Minibinder variants against a probable inosine/xanthosine triphosphatase

The target is a probable inosine/xanthosine triphosphatase from Thermoprotei.

Target sequence: MFVAIGSTNKAKVEAVKEALKIIGLNADVISVNVESGVSSQPFCHETFVGAKNRAYNALNATNADIGIGIEGGICYYENKYLAFAVVYAANKEGLENFSFSMAFSLPYSMVKHILEGRELGEATDLIFSTKDSKQHEGAIGYLTKVITRKELYIQPVIAALYPFYNKIE

Starting binder sequence: QVVTLTDEEARARRDRVHRLAANRYAVAIGEAELEKVSPLDPVEQRLVDSFLRGELAINGVMTLEEANAALGKSSSSDDDDV

Folding the sequences together gives this model.
């Protein structure tokens, strides 16, 4: 079985591999750089569309049995800017599903950078003075000091994949 | 493009972005008239448009593709933020 992830980002690729290991699904992972069809800093529903596009573009660009897309984004909720990711999974038989990561609020200093037109990664770099681990840990890693970007994606990848290995209906 | 804002300006922009996005959504569904405002800078316009596109798509007023065409949107390939 082949599973394609529509990204070459290491945290996303490794999260898919770890999720498949936890599930006990014997699959080879194909990473492929694909277009999201949305902004590089998606907001709200754009994030879902980006994840869906990456999943289908990965599926169609490879011989994979399952395509996966992971897209990070920001939305406004209860007077907070929340960062989160969407995971989308699809096969060539028309089965599809999606999930959300945990959503976490951004501090005002990051929100100010977003309102100035910067993307979340740049806001993180500016606030944390560009320590070398910053690009690997993302906003979640620097804010929590304990949750990695890879860890952020593992649970939602599992949740998106369950219909493919656990048929309830 | 980016702009530099004071803390007070950033809070005002945050409030204005959400107000303007809501107004333009109401205009799109025929329930309000366009609020007259000073010209928006490109960053503020992008933020308003981003929230508006989301609302139009979620509420089934138009697809995201249709909203992008109406509001002028370019795609990007690599997004690894979060």
């Amino acid at each position: 079985m082949f599973v394609a992830i529509g990204s070459t980002n290491k945290a996303k690729v490794e999260a898919v591999k770890e999720a498949l290991k936890i599930i006990g699904l014997n699959a080879d992972v194909i990473s492929v750089n694909v277009e999201s069809g949305v902004s590089s800093q998606p907001f709200c529903h754009e994030t879902f569309v980006g994840a869906k596009n990456r999943a289908y573009n990965a599926l169609n660009a490879t011989n994979a049995d399952i395509g996966i897309g992971i897209e990070g984004g920001i939305c406004y909720y209860e007077n907070k800017y929340l960062a989160f990711a969407v995971v989308y999974a699809a096969n060539k038989e028309g089965l599809e599903n999606f999930s959300f990561s945990m959503a976490f609020s951004l501090p005002y200093s990051m929100v100010k950078h977003i309102l100035e037109g910067r993307e979340l990664g740049e806001a993180t770099d500016l606030i944390f003075s560009t320590k070398d681990s910053k690009q690997h840990e993302g906003a979640i890693g620097y804010l929590t000091k304990v949750i990695t970007r890879k860890e952020l994606y593992i649970q939602p990848v599992i949740a998106a994949l369950y219909p493919f290995y656990n048929k309830i209906e | 493009q980016v702009v530099t804002l004071t803390d007070e300006e950033a809070r005002a922009r945050r409030d204005r972005v959400h107000r303007l996005a809501a107004n333009r959504y109401a205009v799109a569904i025929g329930e309000a008239e366009l609020e007259k405002v000073s010209p928006l800078d490109p960053v503020e316009q992008r933020l308003v448009d981003s929230f508006l596109r989301g609302e139009l798509a979620i509420n089934g007023v138009m697809t995201l593709e249709e909203a992008n065409a109406a509001l002028g949107k370019s795609s990007s390939s690599d997004d690894d933020d979060v």

All structures and binding effects here are computed, not measured.

Does R13D/L47F strengthen binding to the target? No, predicted binding gets weaker, and the starting design remains the parent, the best design so far. Binder R13 hydrogen-bonds to the backbone of target L115, and binder L47 rests against target F43 and L115. The variant cannot be placed reliably, so charge reversal and crowding are only possible causes.

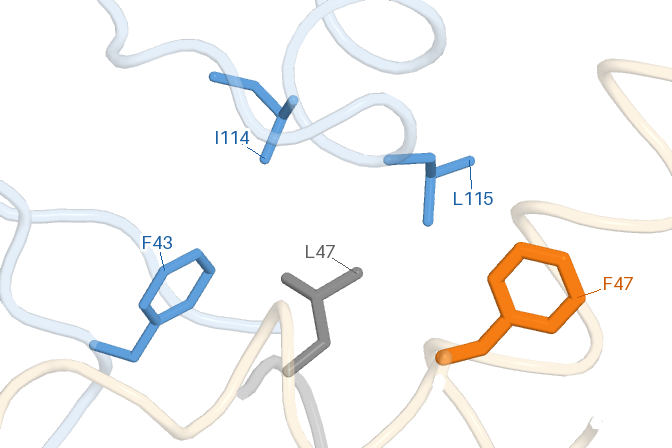
L47F laid onto the parent's pose near target F43, I114 and L115, with the old side chain gray, the new one orange and target residues blue. These views use one predicted model apiece and draw its polar contacts as dashes; some don't hold up in repeat predictions, and the text doesn't count them.

Does D78E/D81L push affinity up or down? Neither, the prediction suggests, so the parent stays. In the binder's tail, position 78 remains acidic and only grazes target R54. Binder L81 trades contact with target L120 for a backbone hydrogen bond to A139, while binder V82 loses target L152. These changes may cancel out.

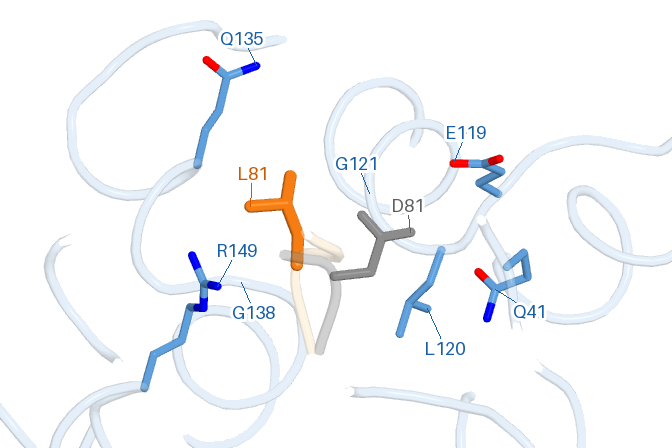
D81L near target L120, G121 and G138.

Does L47H/S75D make the binder less effective? No, it is predicted to be far more effective and becomes the parent. In helix 2, H47 keeps leucine's contacts with target F43 and L115. In the tail, S75 only skims the target, whereas D75 forms backbone hydrogen bonds with target S39 and S40. Binder R14, D15 and S50 also gain hydrogen bonds, while R13 and H18 lose theirs. A better anchored tail may help, but neither mutation is tested alone.

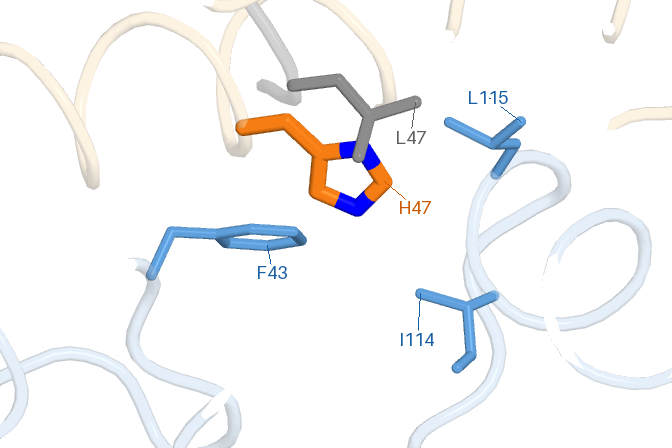
L47H beside target F43, I114 and L115.

Relative to the parent, would V17I/H18N/H47L/E55L raise or lower binding? Lower it greatly, by prediction, so the parent stands. In binder helix 1, I17 stays peripheral and N18 loosens contact with target Y76. In helix 2, L47 loses target F43, and L55 cannot make glutamate's hydrogen bond to target H45. Polar side chains may suit these two sites better than leucine.

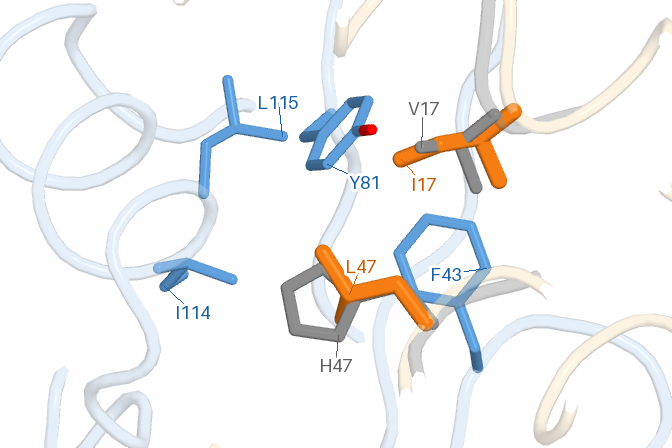
H47L and V17I near target F43, Y81 and L115.

Does D15R/H18D/R53S/G54A strengthen binding? No, computed binding gets far weaker, and the mutations are dropped. In the parent, binder D15 and H18 meet target Y76, R53 forms a salt bridge with target E46, and G54 lies near target H45. No dependable pose emerges, but serine could not keep that salt bridge, which may contribute.

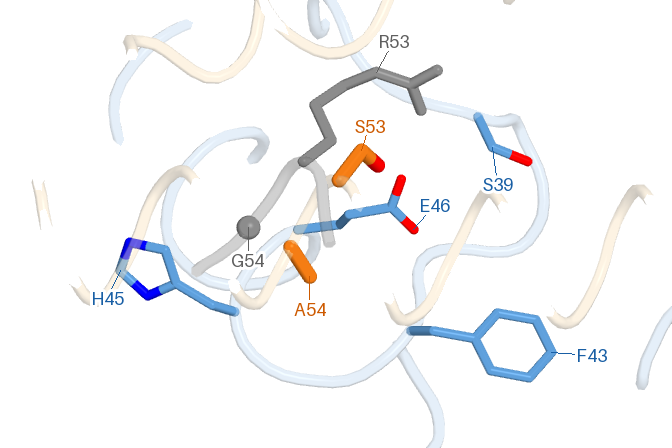
G54A and R53S near target S39, H45 and E46.

In your view, does L5M/R53E/D78A/D79P move affinity up or down? Sharply down in the prediction, leaving the parent in place. There, the backbone of binder L5 bonds to target K112 and E116, binder D78 pairs with target R54, and binder D79 touches target K134. The variant's placement is uncertain, though A78 gives up a charge pair and E53 might repel target E46.

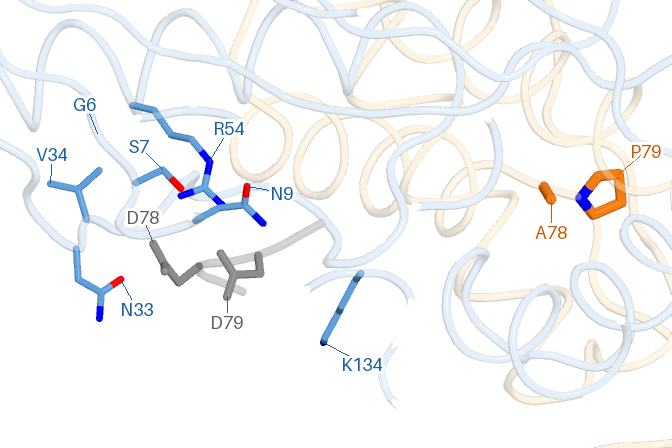
D78A and D79P laid onto the parent's pose near target N33, R54 and K134.

Does A57I render the binder less effective? No, modelled binding improves, and this becomes the parent. Alanine in binder helix 2 scarcely reaches target V49, while isoleucine settles against it. As the only mutation it earns the credit, probably because its larger nonpolar side chain fills a gap, although helix 1 contacts also shift.

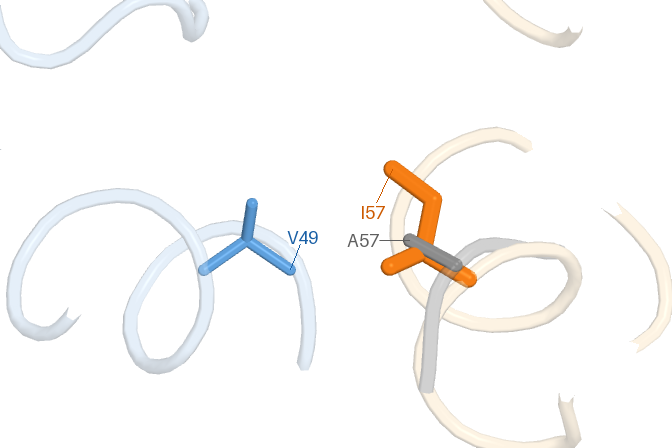
A57I beside target V49.

Would D7E/I58L be expected to raise or lower binding? Lower it, most likely, so the parent is kept. Binder E7, in helix 1, retains aspartate's hydrogen bond to target Y108 but loses its salt bridge to K112. Binder L58 meets target H45 and F48 as isoleucine does. This suggests that side-chain length matters at position 7, without excluding an effect at 58.

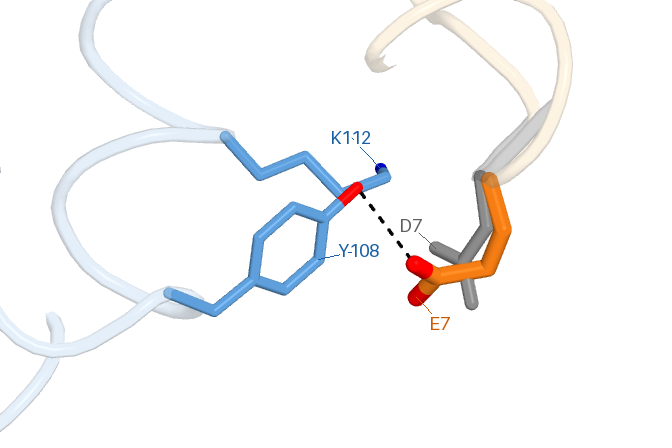
D7E beside target Y108 and K112.

Does S50R/R53Y/I57K/D78L tighten binding? No, predicted binding is far weaker, and nothing is carried forward. In the parent, binder S50 hydrogen-bonds to target F43 and E46, R53 pairs with target E46, I57 covers target V49, and D78 bonds to target T8. Each replacement changes the chemistry of its contact, but without a trustworthy pose the cause stays open.

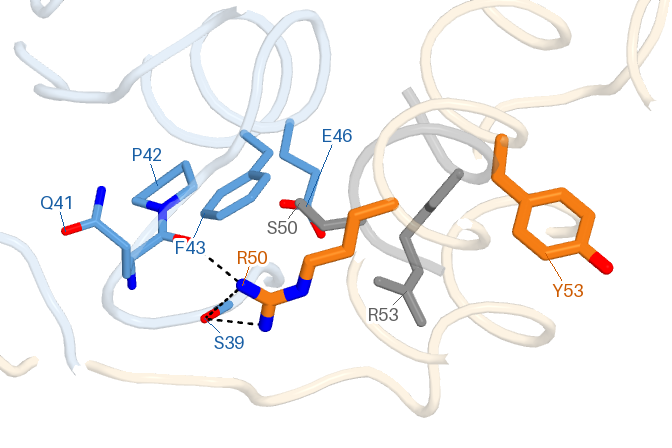
S50R and R53Y near target S39, F43 and E46.

Which way does V3K/S50F/N68Q/D78N push affinity? Far down, as computed, so the parent stays. In it, binder V3 pairs its backbone with target E116, N68 is marginal, and D78 bonds to target T8. The variant has no reliable placement. Phenylalanine at binder position 50 lacks serine's hydroxyl and might crowd target F43.

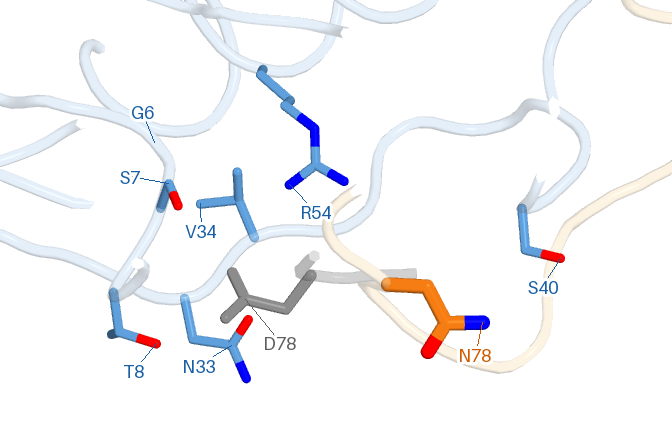
D78N near target T8, N33 and R54.

Does V2Q/T6Q/R14T/D81W make the binder less effective? Yes, much less in the prediction, and it is set aside. Binder Q6 gains target Y108, but Q2 loses target G117 and binder V3 lets go of target E116. The shorter T14 keeps target Y81 without reaching Y76 or L115. Binder W81 finds new packing but lacks aspartate's hydrogen bonds to target G121 and T124. The losses plausibly outweigh the gains.

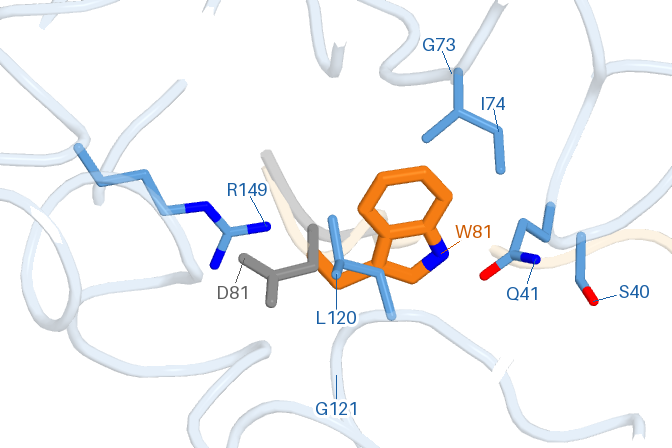
D81W among target Q41, G73, I74, L120 and G121.

Compared with the parent, would Q1E/F51L/S74P/D81S raise or lower binding? It is expected to raise it, and all four mutations enter the parent. Binder E1 stays peripheral, and L51 preserves contact with target F43 and C44. Binder P74 lies against target V38 and S39 without serine's hydrogen bonds, while the small S81 keeps bonds to target G121 and A139. Binder D79 gains a salt bridge to target K12, and D80 a hydrogen bond to target Y153. The tail may sit better, though no mutation is isolated.

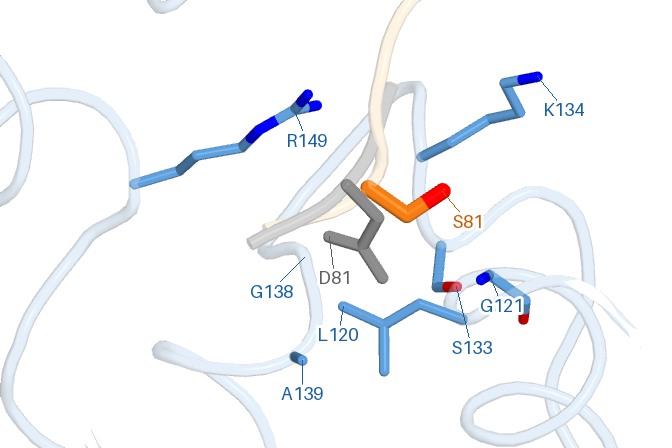
D81S near target L120, G121 and A139.

Does R14Q/D15E/R46K/L64S strengthen binding? No, modelled binding weakens, and the parent holds. Binder Q14 keeps arginine's packing but loses its hydrogen bond to target Y76, and position 15 has no lasting contact either way. Binder K46 loses the bond to target G117, and S64 in helix 3 leaves target G37. Several small losses may add up.

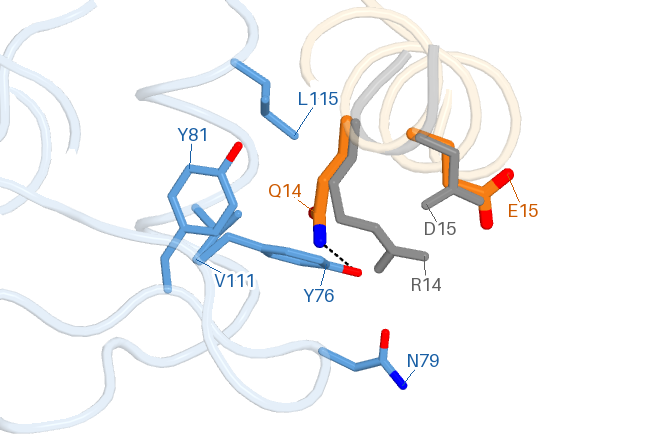
R14Q and D15E near target Y76, Y81 and L115.

Would you say R14Q/H47N sends affinity up or down? Steeply down, by prediction, so the parent is unchanged. Binder Q14 bonds to target Y76 in this trial, and N47 still meets target F43, but both positions lose target L115. The smaller amides may leave that leucine poorly covered.

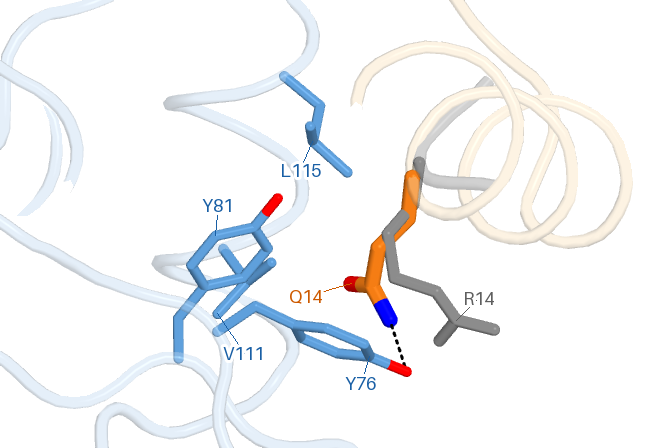
R14Q beside target Y76, Y81 and L115.

Does R53Y/S81W render the binder less effective? Yes, predicted binding is far weaker, and neither mutation is kept. In the parent, binder R53 bonds to target S39 and E46, and S81 nestles by target L120 and G121. No credible pose results, but tyrosine cannot supply the salt bridge, and tryptophan may disturb the tail.

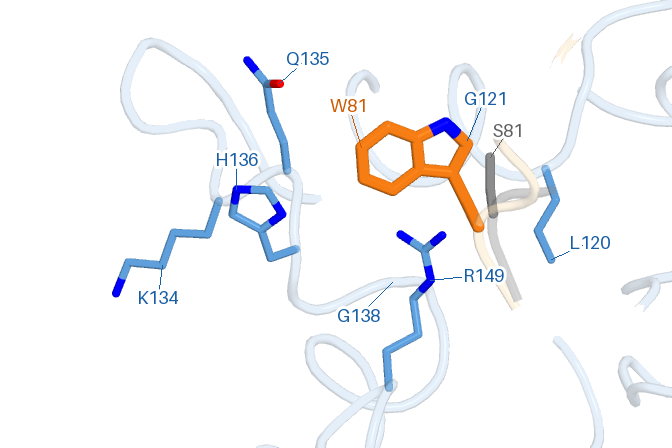
S81W near target L120, G121 and G138.

The best design overall carries Q1E/L47H/F51L/A57I/S74P/S75D/D81S and is predicted to bind far better than the start.

Final binder sequence: EVVTLTDEEARARRDRVHRLAANRYAVAIGEAELEKVSPLDPVEQRHVDSLLRGELIINGVMTLEEANAALGKPDSSDDDSV

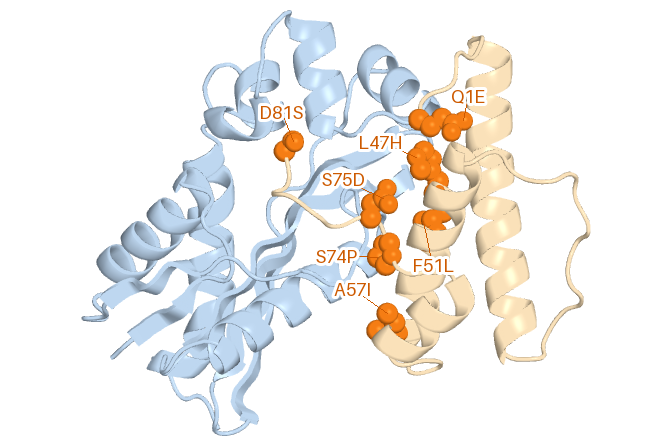
The final complex, with the target pale blue, the binder pale orange and side chains that differ from the start as orange spheres.

What does this target want from a binder? Along binder helix 2, the predictions favor histidine at 47 against target F43 and L115, a small hydrogen-bonding serine at 50, and arginine at 53 opposite target E46. Nonpolar side chains at 51, 57 and 58 cover target F43, V49 and F48, respectively. In helix 1, they favor aspartate at 7 for target K112 and a long arginine at 14 spanning target Y76, Y81 and L115.

The modelled interface also uses both ends of the binder. The backbones of V3 and L5 bond to target E116, acidic D79 and D80 face target K12 and R149, and V82 sits against target F84, F104 and L152.

The predictions disfavor replacing binder R53, putting bulky residues at 50 or tryptophan at 81, and shortening R14. Only A57I is tested alone, so the other preferences are inferred from grouped mutations and modelled contacts.